Side-chain substitutions in a minibinder against a GNAT acetyltransferase

The target is a GNAT family N-acetyltransferase from the Terrabacteria group: MRHLGPDEWQIFRDVRLAALKESPHAFGSTWEHEQGRTEDEWRNAVVTRTRFVAESDGQAIGMASVGDTGSGRAGSVTSFWVHPRARGKGVGDALLLATVETARAAGYDELLLWVVEDNAHAQKLYDRHGFTRTGATQLVRPGDDRLEYEMSRTL

The starting design is a 91-residue minibinder: DSESEEEEWEILEEMLNLAERIEEEGVKRGMSIRQIFQAIMDDEEFRRLVMRYFANSSSSSDDDDDSDDDEEEFEYRLRRLVRRIFHYILQ

Folding the sequences together gives this model.
Amino acid sequence: MRHLGPDEWQIFRDVRLAALKESPHAFGSTWEHEQGRTEDEWRNAVVTRTRFVAESDGQAIGMASVGDTGSGRAGSVTSFWVHPRARGKGVGDALLLATVETARAAGYDELLLWVVEDNAHAQKLYDRHGFTRTGATQLVRPGDDRLEYEMSRTL
Amino acid sequence: DSESEEEEWEILEEMLNLAERIEEEGVKRGMSIRQIFQAIMDDEEFRRLVMRYFANSSSSSDDDDDSDDDEEEFEYRLRRLVRRIFHYILQ
Repeated sequence: MRHLGPDEWQIFRDVRLAALKESPHAFGSTWEHEQGRTEDEWRNAVVTRTRFVAESDGQAIGMASVGDTGSGRAGSVTSFWVHPRARGKGVGDALLLATVETARAAGYDELLLWVVEDNAHAQKLYDRHGFTRTGATQLVRPGDDRLEYEMSRTL
Repeated sequence: DSESEEEEWEILEEMLNLAERIEEEGVKRGMSIRQIFQAIMDDEEFRRLVMRYFANSSSSSDDDDDSDDDEEEFEYRLRRLVRRIFHYILQ
């Protein structure tokens, strides 16, 4: 797992756009919206959170991000995605562990995430890493008819 | 009713757009994520949208709203809403 630096915004852009195209139902944003982002917007995005990528043969095959929720003593995991060809090989576990270690080192008391209700694979992954549902739900995005569940773990 | 639901959706979209603009400006100024979160919480236009949003949602029968809701309850609901919106922004 590798933490992206500020000048690596193109690597983040490429993996983020690939994820949005491959799994449009798993994100609150869309490929169409984000492909129009400027360089300055991508440079901002790569540094607003700690962005991890998993690489194989110089190609990004997964990502995860972690950062402050903005309130309380909680961090959150966002932008979690593994390329279909890399699934079932421990990449998701390694990405999630990297976010947990980063959150613990940052001094958060808990780590939160949201998972789409029909993504049983991701829910099982989070479950084995100690996340449990908090009971909170919300739409994947305003105007969507799908729900996502909040899950949390202690750190 | 469907008119109330459409207005609620429009208000939520306006809140998201405004929060995105506040976040973008905060980043340009070098503000921390916590400072940006608080800036959204304190923005008067955003707070007016939230008041409309809560008033519109309260027209549902699920909230036993006394006319004397205290400021602490509003701030609690506001913080939870801003956390939801921040989730959409920080992806």

On the target, the site takes in a helix bearing Glu41, Asn44 and Thr48, the stretch from Asp68 to Gly72, and a strand and loop from Gln138 to Gly143. All structures and binding outcomes here are computed, and none is measured. Each candidate is compared with the working design, the best so far.

1. Problem: Binder Phe37 rests on target Gly70 and Ser71, and binder Leu90 on target Arg49. Would F37M+L90K make the binder better? Solution: Probably not; it looks worse, and no reliable bound arrangement emerges. Lysine may be repelled by Arg49, and methionine lacks a flat ring, but either could be responsible.

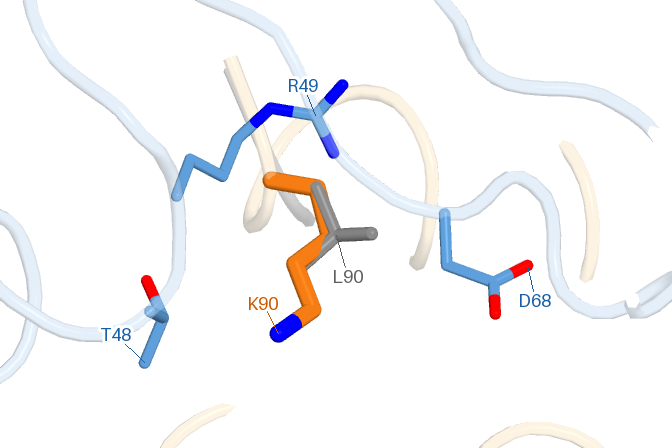
L90K beside target Thr48, Arg49 and Asp68, with the old side chain gray, the new one orange and target residues blue. Only one of the repeated predictions is pictured each time, with dashes for its possible hydrogen bonds; the text goes by what most predictions agree on, which may be fewer bonds.

2. Problem: Tell me whether L90N alone, replacing the leucine against target Arg49, affects binding. Solution: It doesn't appear to, so we keep the starting design. Asparagine only grazes target Thr48, Arg49 and Thr78, while binder Gln91 gains contacts with target Arg16 and Gly28. Leucine's packing may have been worth little.

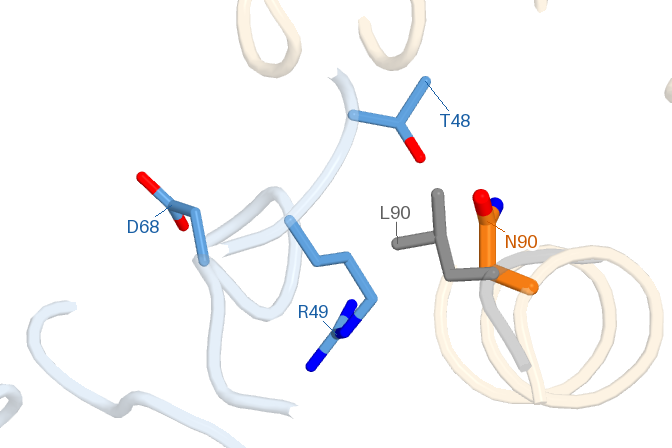
L90N with target Thr48, Arg49 and Asp68.

3. Problem: Binder Glu23 brushes target Asn44 and Thr48, and binder Phe37 covers target Gly70 and Ser71. May I ask whether E23I+F37L is bad news for binding? Solution: Yes, the prediction is worse, and the binder's placement becomes uncertain. Glycine leaves backbone exposed, which a ring may cover better than leucine does, though Ile23 could also be at fault.

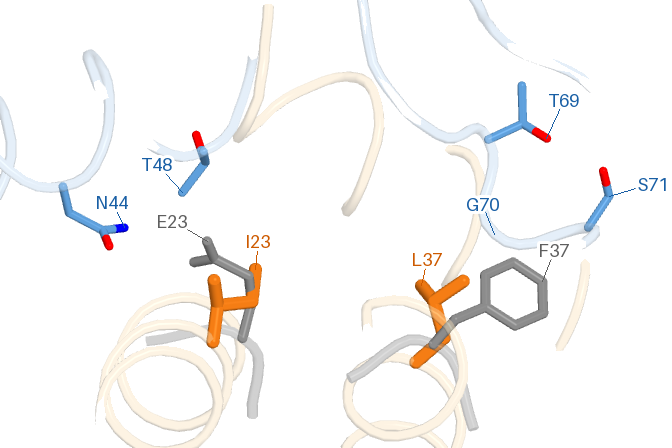
E23I+F37L with target Asn44, Thr48, Gly70 and Ser71.

4. Problem: Binder Leu90 still lies against target Arg49. Would L90F make the binder better? Solution: Probably, yes, and this becomes the working design. Phe90 keeps that contact, and its backbone hydrogen-bonds to target Thr78. Binder Gln91 gains the same contacts as with L90N, so the likelier advantage is the ring, whose broad face suits arginine and may steady the backbone.

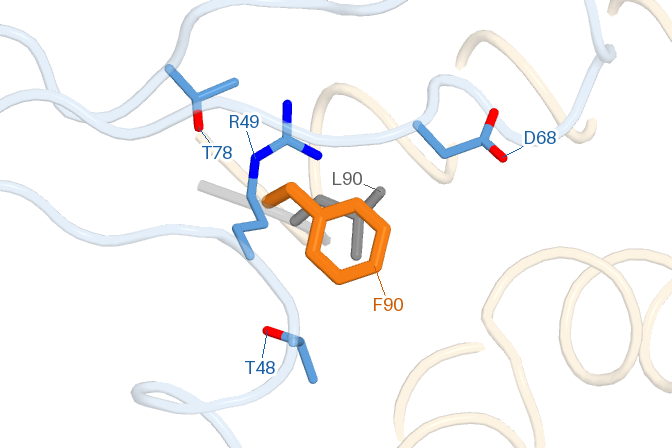
L90F with target Thr48, Arg49, Asp68 and Thr78.

5. Problem: Binder Arg34 forms a salt bridge with target Asp68 and a hydrogen bond to Gly72's backbone. Binder Gln91 hydrogen-bonds with target Arg16, Gly28 and Ser79. Tell me whether R34L+Q91E affects binding. Solution: It seems to: predicted binding weakens greatly, leaving no trustworthy model of the complex. Leucine cannot form a salt bridge, and glutamate lacks glutamine's hydrogen-bond donor. Either loss could matter, and we keep neither substitution.

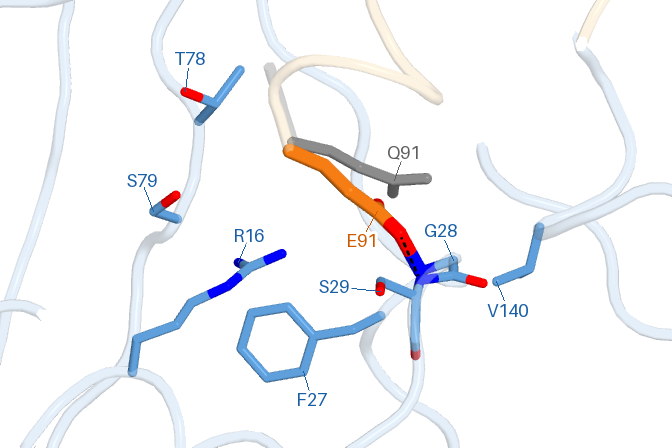
Q91E with target Arg16, Gly28, Ser79 and their neighbors.

6. Problem: Binder Leu12 sits against target Pro142. I would like to ask whether L12A is bad news. Solution: Yes, predicted binding is weaker, and the binder finds no dependable position. Alanine is probably too short to cover the proline's nonpolar ring, so Leu12 stays.

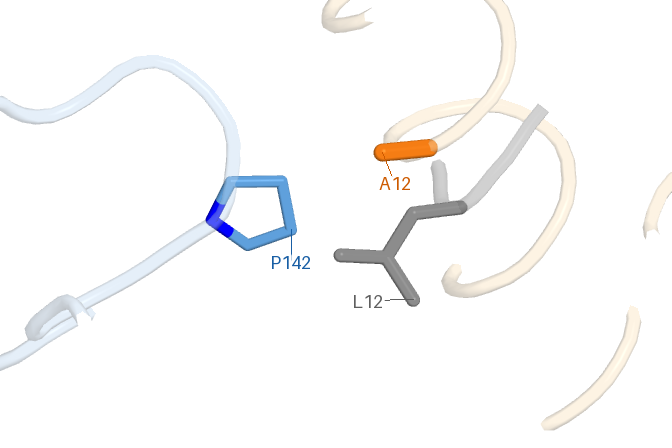
L12A with target Pro142.

7. Problem: In the working design, binder Arg84 makes only a glancing contact with target Gln138. Would R84Q make the binder better? Solution: Probably, yes, and we carry it forward. Gln84 settles against Gln138, perhaps because a shorter, neutral side chain fits more easily beside that amide.

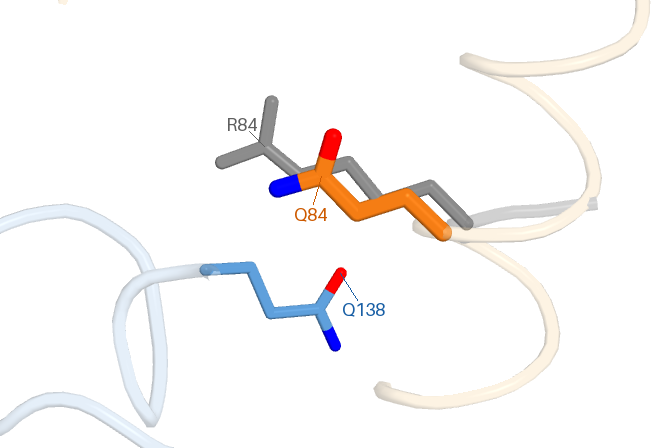
R84Q with target Gln138.

8. Problem: Binder Glu24 lies near target Glu41, a like charge. Binder Tyr88 leans on target Val140, Arg141 and Pro142 and hydrogen-bonds to Leu139's backbone. Tell me whether E24F+Y88W affects binding. Solution: It seems to: predicted binding improves, and both enter the working design. Phe24 lies against target Asp40, Glu41 and Asn44, its backbone hydrogen-bonding to Asn44. Trp88 preserves tyrosine's contacts and adds a hydrogen bond to Val140's backbone. Relief of repulsion and a closer grip on the loop may both contribute.

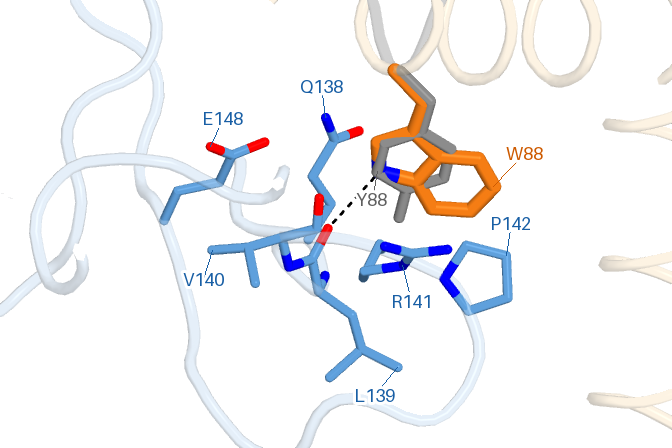
Y88W with target Leu139, Val140, Arg141 and Pro142.

9. Problem: Binder Ile33 touches target Asp68. If you don't mind my asking, is I33V bad news? Solution: No, neither good nor bad in the prediction, and Ile33 remains. Valine still reaches Asp68, suggesting that the extra carbon contributes little.

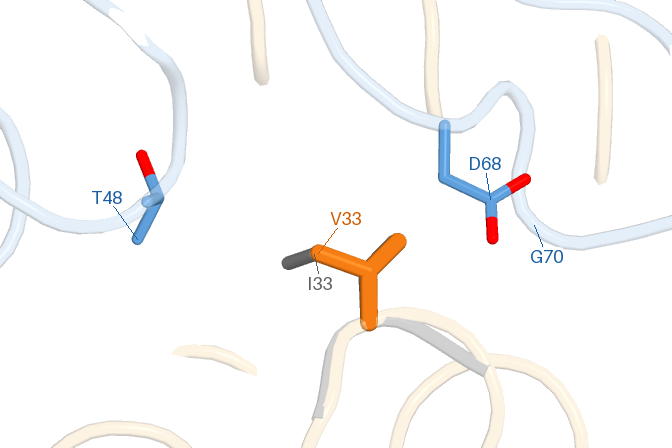
I33V with target Thr48, Asp68 and Gly70.

10. Problem: Binder Phe24 spans target Asp40, Glu41 and Asn44. Would F24W make the binder better? Solution: Probably not; it looks worse, so Phe24 stays. Tryptophan holds Glu41 and Asn44 but leaves Asp40, and binder Gln91 loses its hydrogen bond to target Ser79. The larger ring may shift the binder's seating.

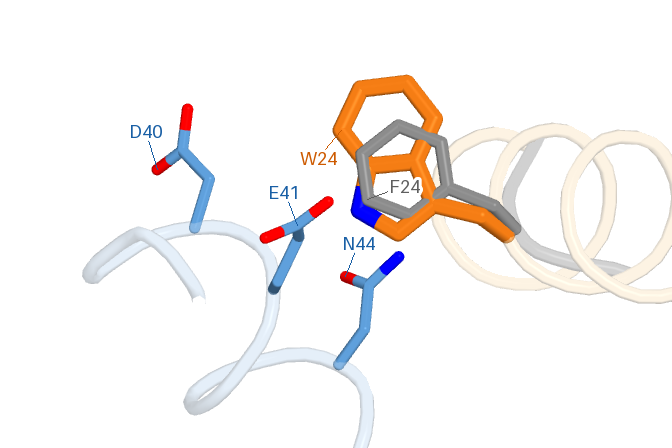
F24W with target Asp40, Glu41 and Asn44.

11. Problem: Binder Phe37 lies over target Gly70 and Ser71, while binder Phe90 contacts target Arg49 and Thr78. Tell me whether F37W+F90L affects binding. Solution: It seems to: predicted binding weakens sharply, and we drop the pair. Trp37 keeps its partners, but Leu90 merely skims the target and loses the Thr78 hydrogen bond. Binder Arg34 also stops packing against target Asp68, and binder Arg83 loses a hydrogen bond to target Ser71. Undoing L90F probably explains part of this, and tryptophan's bulk may add to it.

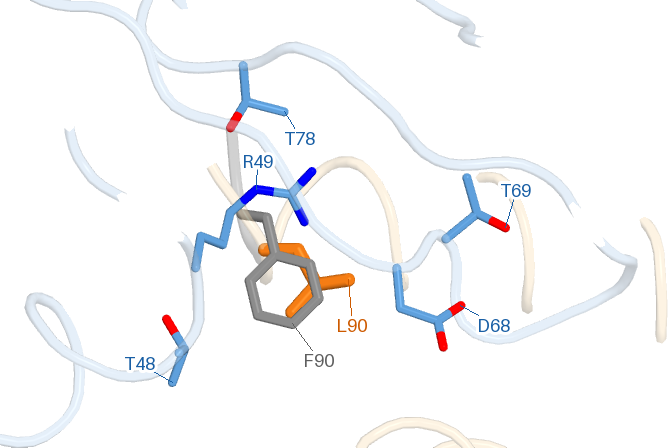
F90L with target Thr48, Arg49, Asp68 and Thr78.

12. Problem: Binder Glu23 just reaches target Thr48, and binder Arg83 hydrogen-bonds to target Ser71. May I ask whether E23S+R83M is bad news? Solution: Yes, the prediction is far worse, and neither is kept. Ser23 makes no lasting contact, Met83 scarcely meets Ser71, and binder Phe90 slides from target Arg49 to Thr48. Serine's poor helix propensity may matter, but the contacts hardly explain so large a decline.

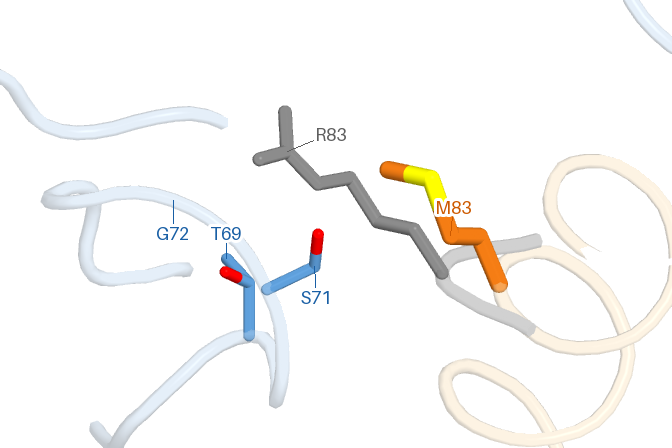
R83M with target Thr69, Ser71 and Gly72.

13. Problem: Binder Val27 nestles against target Asn44 and Thr48. Would V27Q make the binder better? Solution: Probably not; it looks worse, and Val27 stays. Glutamine retains only Thr48, and binder Phe24 loses its backbone hydrogen bond to Asn44. A compact nonpolar side chain seems to fit better between these helices.

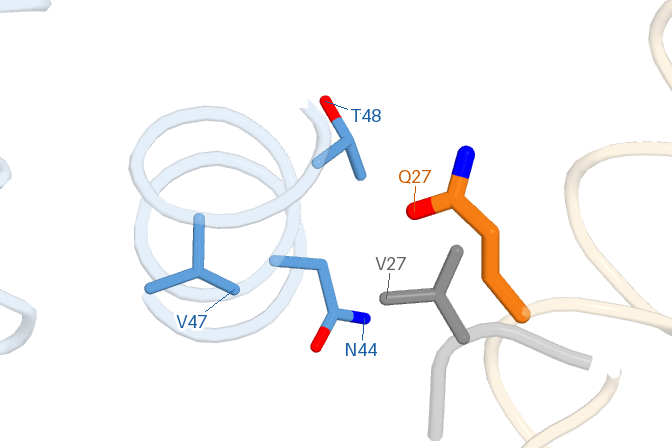
V27Q with target Asn44, Val47 and Thr48.

14. Problem: Binder Glu23 still only grazes target Thr48, while binder Gln91 hydrogen-bonds with target Arg16, Gly28, Ser79 and Val140. Tell me whether E23L+Q91N affects binding. Solution: It seems to: predicted binding improves, giving a new working design. Leu23 packs against Thr48. Asn91 gives up Val140 but meets target Thr78, bonding to Ser79's backbone and, through its own backbone, to Arg16 and Gly28. Binder Glu20 gains a hydrogen bond to target His33 and a salt bridge with target Arg37, although binder Phe24 and Val27 shed some contacts. Leucine may suit threonine's methyl group, and the shorter amide may tuck in better, but we cannot divide the credit.

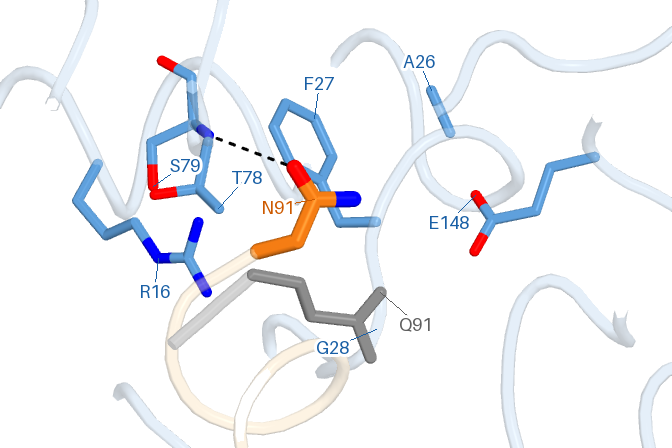
Q91N with target Arg16, Gly28, Thr78 and Ser79.

15. Problem: Binder Glu10 has no stable partner on the target, and binder Arg83 hydrogen-bonds to target Ser71. I would like to ask whether E10R+R83L is bad news. Solution: No, neither good nor bad in the prediction, and the working design stands. Arg10 also finds no partner, Leu83 rests on target Thr69 and Ser71, and binder Arg79 takes over the hydrogen bond. That compensation may make Arg83 replaceable, which cautions against blaming its loss alone for candidate 12.

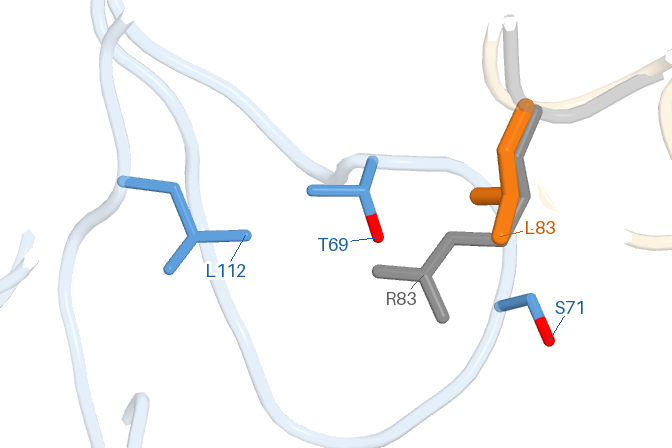
R83L with target Thr69, Ser71 and Leu112.

The best design overall is candidate 14, which carries E23L+E24F+R84Q+Y88W+L90F+Q91N and is predicted to bind far better than the starting design: DSESEEEEWEILEEMLNLAERILFEGVKRGMSIRQIFQAIMDDEEFRRLVMRYFANSSSSSDDDDDSDDDEEEFEYRLRRLVRQIFHWIFN

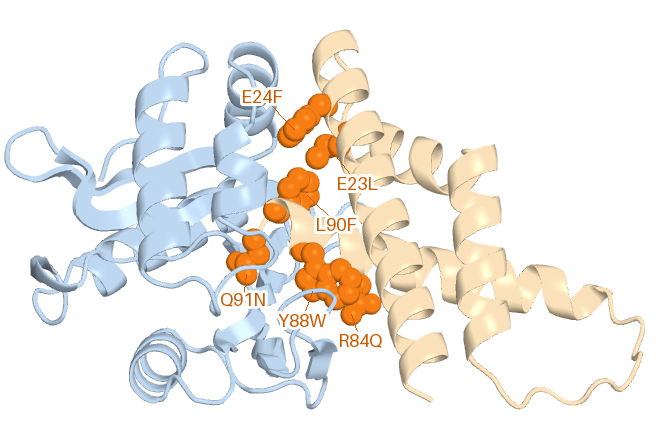
The final complex, with the target pale blue, the binder pale orange and side chains that differ from the start as orange spheres.

What does this target want? At the binder's C-terminal end, the predictions favor phenylalanine at 90 against target Arg49 and Thr78, and glutamine over arginine at 84. They also favor tryptophan at 88 along target Leu139 to Pro142 and asparagine at 91 near target Gly28 and Ser79, though each arrives with another substitution. On the binder's first helix, they favor nonpolar side chains: Leu12 on target Pro142, and Leu23, Phe24 and Val27 along the target helix from Glu41 to Thr48.

The modelled interface also retains binder Arg34 paired with target Asp68 and binder Phe37 over target Gly70 and Ser71. Every candidate replacing either looks worse, although neither is tested alone. Binder positions 10, 33 and 83 show some tolerance. The predictions discourage shrinking Leu12, enlarging Phe24, putting glutamine at 27 and, less certainly, placing lysine at 90 or glutamate at 91.